Student: A phenylalanine on one of the target's helices faces the binder, with tyrosines nearby. The target is an N-acetyltransferase domain-containing protein from Enterococcus, possibly just one domain of it, and the binder is a nanobody, numbered sequentially rather than by an antibody scheme.

Target: MVAIHISTPYSKEFFEAINLRKQLLDRKINYRKERRYVTLVAIHDNTMIGTASIQLFTPSVGRIKEIAVLPEFAEKDVESKLIHFAEKYLTNRSKSKSILFGKKLKNLSNTA

Starting design: EVQLVESGGGLVQAGGSLRLSCVASGINIEDNALAWYRQPPGNERDWVATIFESVPNYADSVKGRFTVSRDNAKNTLYLQMNSLEPEDTATYYCWDFNNQIWGQGTLVTVSS

Predicted starting complex, target first:
Amino acid sequence: MVAIHISTPYSKEFFEAINLRKQLLDRKINYRKERRYVTLVAIHDNTMIGTASIQLFTPSVGRIKEIAVLPEFAEKDVESKLIHFAEKYLTNRSKSKSILFGKKLKNLSNTA
Amino acid sequence: EVQLVESGGGLVQAGGSLRLSCVASGINIEDNALAWYRQPPGNERDWVATIFESVPNYADSVKGRFTVSRDNAKNTLYLQMNSLEPEDTATYYCWDFNNQIWGQGTLVTVSS
């Protein structure tokens, strides 16, 4: 069972998520800049298996950034679950139609 | 060479207080995300607290009793432990999320 939630800025999960992205995508760590985003974590059996960040432009418009998923879970629907969560998050904030920019999303599988 | 060295552990009665120190060398802790973990006897290492940019976060089991802080001039991370309980008995470890290194630990024993 894969659970997705928002990590609290500067929590243990937040730092673990950013470190996972660095490990998987070879990115420089910048925890201060990542605080500006909404950091999503995907958990399986108490283990973080994936992460993504949402950059917000308005209450209803955002961009999902650099999804990272552990290789052993890469062909599962974890990426789709992260995207769906982000879309739901934006819709709940705006109480209206929301826009999630998908330039990076076309590289992600859509099981539906 | 990066090292984290914990000290300040000891035997303390339930209800008492103790302050742990973690002195860093080979790094400047000011820009790093730091944490305390603890390992109760015969158990796994559990997260206790984190601090980054003066923003602390705590495990539910220690909120209101423990305070994490740091002194950048001394390159030292602190854990003030108040209202200690026998369940707080553990070896306490300092962790640096940026460098992903542990200290050697300091033992805290809380007696009834």

How do they fit together?

Tutor: All structures and binding effects here are predictions, not experimental observations. That phenylalanine, F15, lies with K12, N19, K22, Y31 and R32 on the target's helices, beside a loop running from T8 to S11. The nanobody meets this surface with its three CDR loops and some framework.

Student: With the starting design as the current lead, what does V55T do in CDR2?

Tutor: Computed binding goes down. The binder's V55 rests against target Y10, and with threonine the complex has no reliable placement. Threonine is similar in shape but trades a methyl for a hydroxyl, which probably suits the aromatic ring less well.

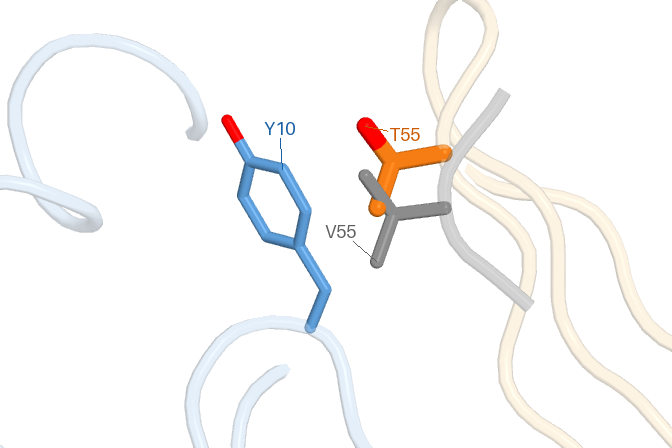
V55T beside target Y10, with the old side chain in gray, the new one in orange and target residues in blue. Here and below, any dashes link polar atoms that lie close in one sampled model; some don't hold up in repeat predictions, and the text doesn't count them.

Student: What about F52H, in the same loop?

Tutor: It is expected to be a weaker binder. F52 nestles among the target's Y10, F15 and Y31, while the histidine design's position is uncertain. A smaller, more polar ring may fill that aromatic cluster poorly.

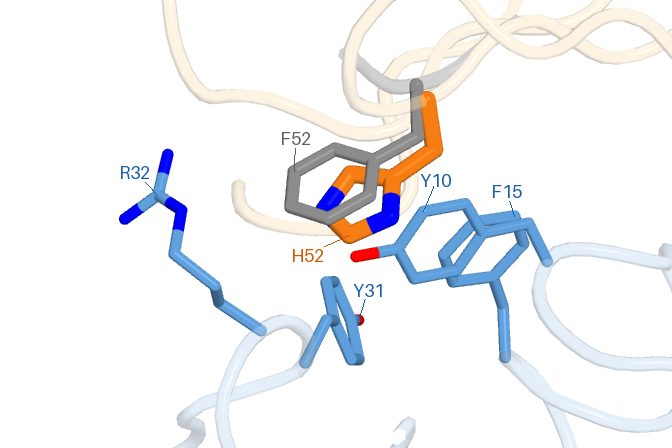
F52H laid onto the earlier design's pose, with target Y10, F15, Y31 and R32.

Student: And N57Y, further along CDR2?

Tutor: Computed binding drops. N57 hydrogen-bonds to the backbone of target Y10 and touches S11. No dependable arrangement emerges with tyrosine, whose rigid ring may be unable to offer that backbone a well-placed donor.

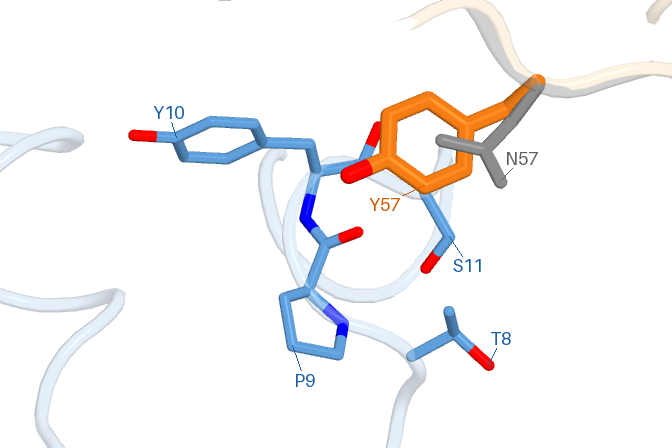
N57Y laid onto the earlier design's pose, with target T8, P9, Y10 and S11.

Student: How does F97V fare in CDR3?

Tutor: This design is predicted to bind more weakly. F97 lies against target K12 and F15, and its backbone hydrogen-bonds to N19. Valine leaves the docking uncertain, perhaps because it is hydrophobic but too short to span both side chains.

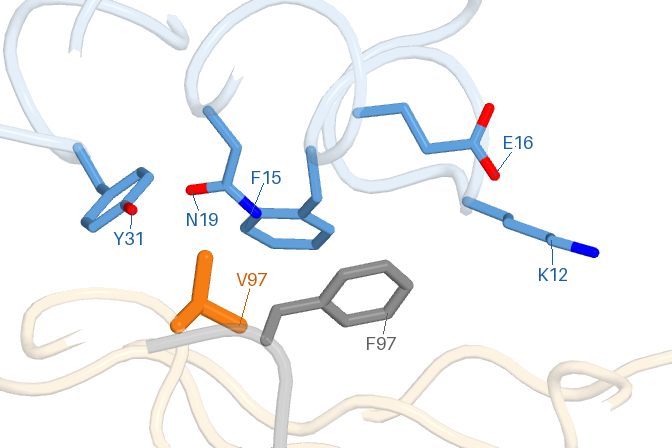
F97V with target K12, F15, E16, N19 and Y31.

Student: What happens with E30R/A33P in CDR1?

Tutor: Computed binding goes up, making this the current lead. E30 has no lasting contact, whereas R30 forms a backbone hydrogen bond with target R32, despite bringing like charges together. P33 touches target F15 and Y31 as alanine does, and may stiffen the loop. Elsewhere, binder F97 reaches E16 and binder Q100 hydrogen-bonds to Q23, while binder E53 loses its hydrogen bond to Y10. Neither substitution can be credited separately.

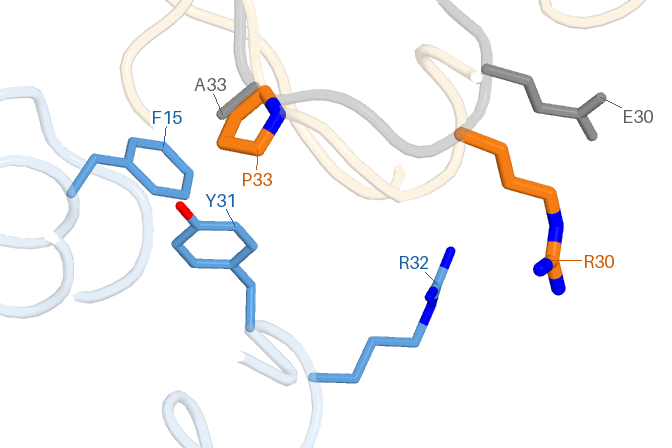
E30R/A33P with target F15, Y31 and R32.

Student: On that new background, what does F97Y do?

Tutor: It lowers computed binding. Tyrosine keeps the contact with target F15 and the backbone hydrogen bond to N19, but loses K12 and E16. The added hydroxyl seems to keep the ring from settling against those side chains.

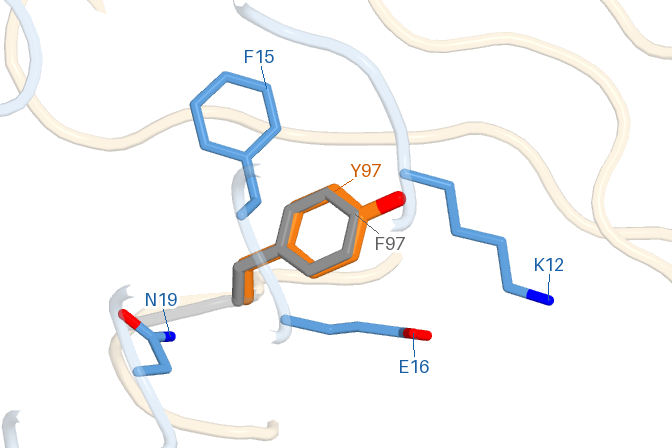
F97Y with target K12, F15, E16 and N19.

Student: What about D31E/F52L, spanning CDR1 and CDR2?

Tutor: Expect a much weaker binder. In the current lead, D31 forms a salt bridge with target R32, and F52 touches R32 as well as Y10, F15 and Y31. The variant cannot be placed reliably. Glutamate extends the acid's reach and leucine removes a ring, but this pair alone cannot show which matters.

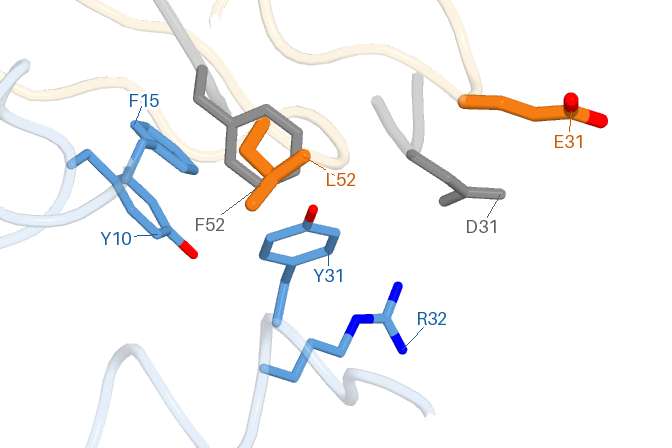
D31E/F52L with target Y10, F15, Y31 and R32.

Student: And F52L by itself?

Tutor: Computed binding falls steeply, again without a settled pose. So this substitution is enough for a large predicted loss. Leucine is hydrophobic, which suggests the target's aromatic cluster also needs the flat shape of phenylalanine.

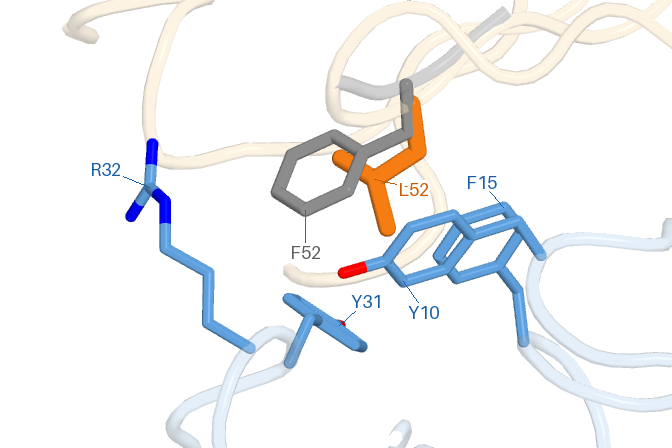
F52L laid onto the earlier design's pose, with target Y10, F15, Y31 and R32.

Student: How does R30S/F52L compare with the current lead?

Tutor: It is expected to bind far more weakly. Serine removes the binder's positive charge near target R32, but neither R30's backbone hydrogen bond nor F52's contacts can be traced in the uncertain complex. Since F52L is so costly alone, we learn only that serine does not rescue it.

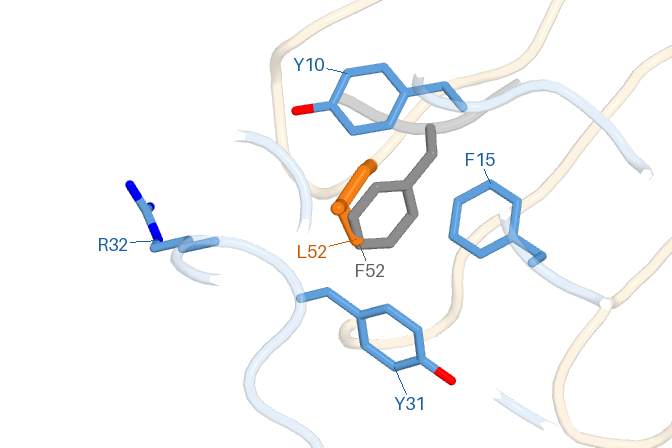
F52L in the R30S/F52L design, with target Y10, F15, Y31 and R32.

Student: What does R30E/F52K give?

Tutor: A large drop in computed binding, with no trustworthy placement. Position 30 returns to glutamate, opposite in charge to target R32, while lysine replaces the ring among Y10, F15 and Y31. A flexible positive side chain in that cluster, close to R32, is a plausible cause, though the two effects are not separated.

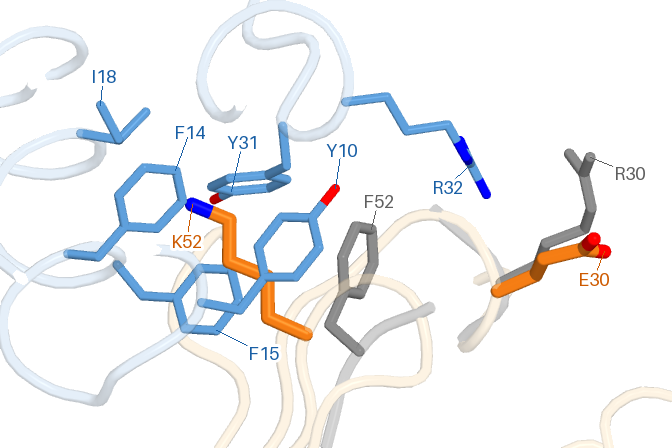
R30E/F52K laid onto the earlier design's pose, with target Y10, F15, Y31 and R32 among the residues drawn.

Student: Back in CDR3, what about N98K?

Tutor: It is expected to be a stronger binder and becomes the current lead, keeping E30R/A33P. N98 touches target K22, hydrogen-bonds to K22 and Y31, and makes backbone hydrogen bonds with N19 and K22. K98 simply lies against Y31, and the binder's F97 and Q100 lose their contacts with E16 and Q23. Lysine's long chain may suit the face of tyrosine, but the contacts do not really explain the gain.

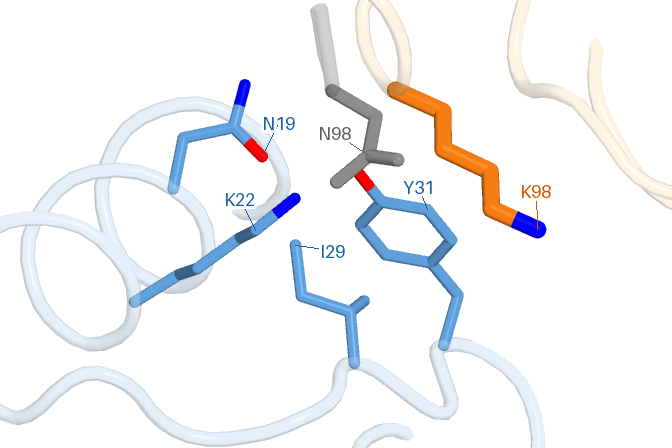
N98K with target N19, K22, I29 and Y31.

Student: What happens with R30L/E53R?

Tutor: Computed binding goes down sharply. L30 holds no regular contact, so the backbone hydrogen bond to target R32 disappears. E53 touches Y10 and forms a salt bridge with R32, whereas R53 leaves Y10 and presses a like charge against R32. The binder's D31 loses its salt bridge too. Stripping R32 of its acidic partners probably hurts, although leucine may share the blame.

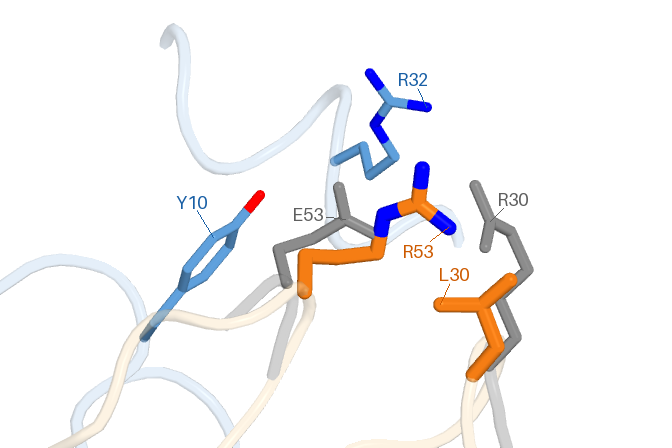
R30L/E53R with target Y10 and R32.

Student: And D31A/F52T?

Tutor: This design is predicted to be a far weaker binder, and its docking is unresolved. Alanine cannot make D31's salt bridge to target R32, and threonine is too small to cover F52's surface across Y10, F15, Y31 and R32. Either loss could contribute.

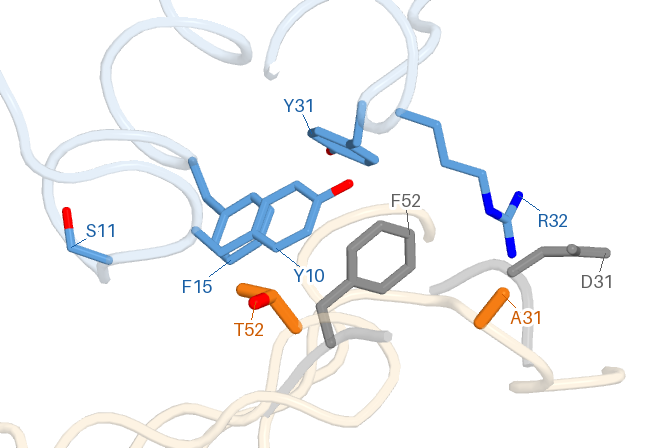
D31A/F52T laid onto the earlier design's pose, with target Y10, S11, F15, Y31 and R32.

Student: What does K98A do?

Tutor: It brings computed binding down a long way. Like lysine, alanine touches target Y31, and it even adds a backbone hydrogen bond with K22, so the contacts give no clear reason. Lysine outperforms both asparagine and alanine in the predictions, hinting that its length or charge matters.

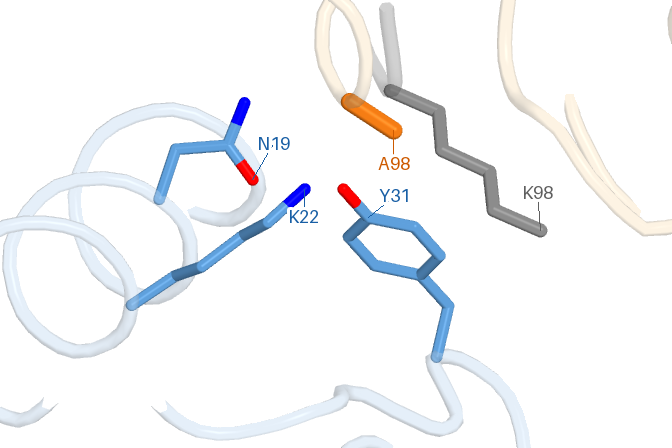
K98A with target N19, K22 and Y31.

Student: How does E53D/N57R fare in CDR2?

Tutor: Computed binding rises, and both substitutions join the current lead. D53 keeps glutamate's contacts with target Y10 and R32, including the salt bridge, on a shorter side chain. R57 gives up asparagine's contacts with the Y10 backbone and S11, and hydrogen-bonds to the backbone of P9. A long, flexible donor may suit this loop better than tyrosine, but the gain belongs to the pair.

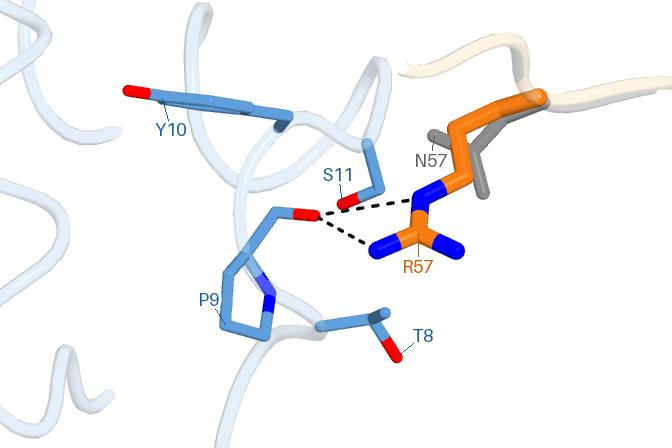
N57R in the E53D/N57R design, with target T8, P9, Y10 and S11.

Student: What about T50M/Q100S, in CDR2 and CDR3?

Tutor: A much weaker binder is expected. T50 sits against target F15, while Q100 only grazes N19. The variant finds no dependable position. Methionine crowding F15 is a reasonable guess, though the serine's effect is not isolated.

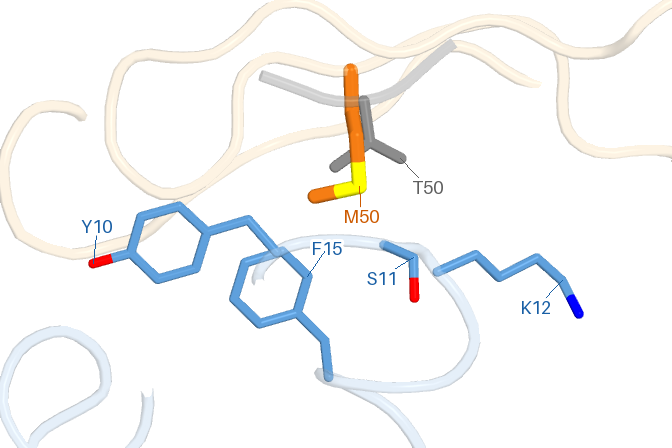
T50M in the T50M/Q100S design, laid onto the earlier design's pose, with target Y10, S11, K12 and F15.

Student: And D53Y/F97V?

Tutor: Computed binding drops heavily, and the pose is unclear. Tyrosine removes the charge that D53 pairs with target R32, while valine takes away the ring against K12 and F15. F97V is already unfavorable in the starting design, so the tyrosine's share is unknown.

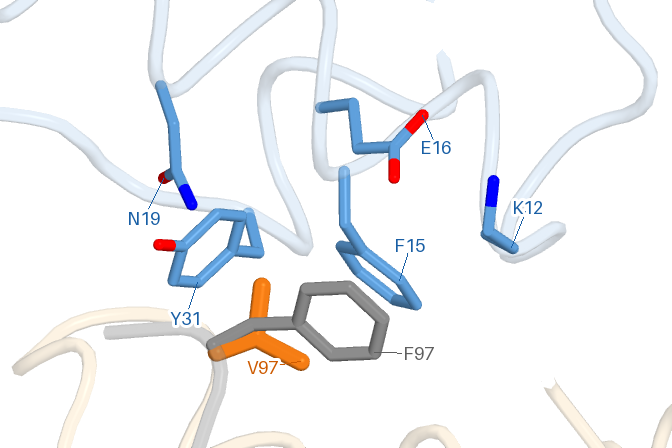
F97V in the D53Y/F97V design, laid onto the earlier design's pose, with target K12, F15, E16, N19 and Y31.

Student: What does F97Y/K98W do to CDR3?

Tutor: It is expected to weaken binding greatly. F97 rests on target K12 and F15, and K98 on Y31, but the variant has no reliable fit. F97Y alone lowers computed binding in an earlier lead, and a bulky, uncharged tryptophan next door may add to the problem.

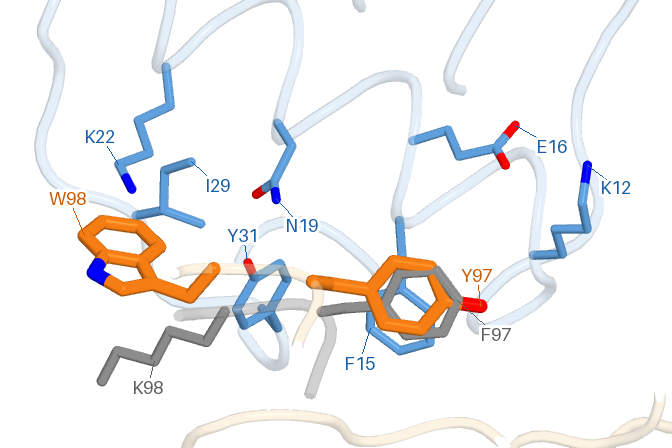
F97Y/K98W with target K12, F15, N19, K22 and Y31 among the residues drawn.

Student: How about F52W?

Tutor: Computed binding goes far down. Tryptophan is aromatic, yet the design cannot be placed with confidence where F52 meets target Y10, F15, Y31 and R32. Its double ring may be too large. Together with the other replacements, this suggests a space closely matched to phenylalanine.

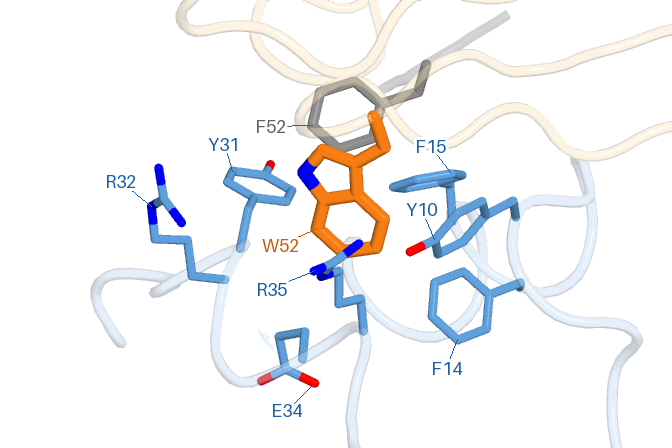
F52W with target Y10, F15, Y31 and R32 among the residues drawn.

Student: Which design comes out best overall?

Tutor: The one carrying E30R/A33P/E53D/N57R/N98K. It is expected to be a much stronger binder than the starting design, although its predicted interface is only moderately confident.

Final design: EVQLVESGGGLVQAGGSLRLSCVASGINIRDNPLAWYRQPPGNERDWVATIFDSVPRYADSVKGRFTVSRDNAKNTLYLQMNSLEPEDTATYYCWDFKNQIWGQGTLVTVSS

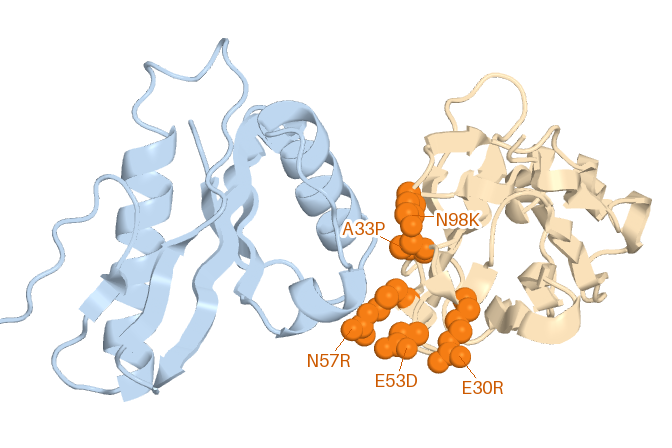
The whole final complex, with the target in pale blue, the binder in pale orange and side chains that differ from the start as orange spheres.

Student: So what does this target want from a binder?

Tutor: The predictions favor close hydrophobic packing around the target's Y10, F15 and Y31. On the binder, that means phenylalanine at 52 and 97, valine at 55 and lysine at 98, with compact P33 and T50 against F15. Framework Y37 and W47 cover target K12.

Around that core, they favor the acids D31 and D53 facing target R32, and the backbone hydrogen bonds from binder R30 to R32, F97 to N19 and R57 to P9. Support for R30, P33, D53 and R57 comes from paired substitutions, so their individual value is uncertain.

They argue against resizing or adding polarity to either binder phenylalanine, putting a hydroxyl at 55 or tyrosine at 57, and shortening K98. More tentatively, avoid extra bulk at 50 and the loss or reversal of the negative charges facing target R32.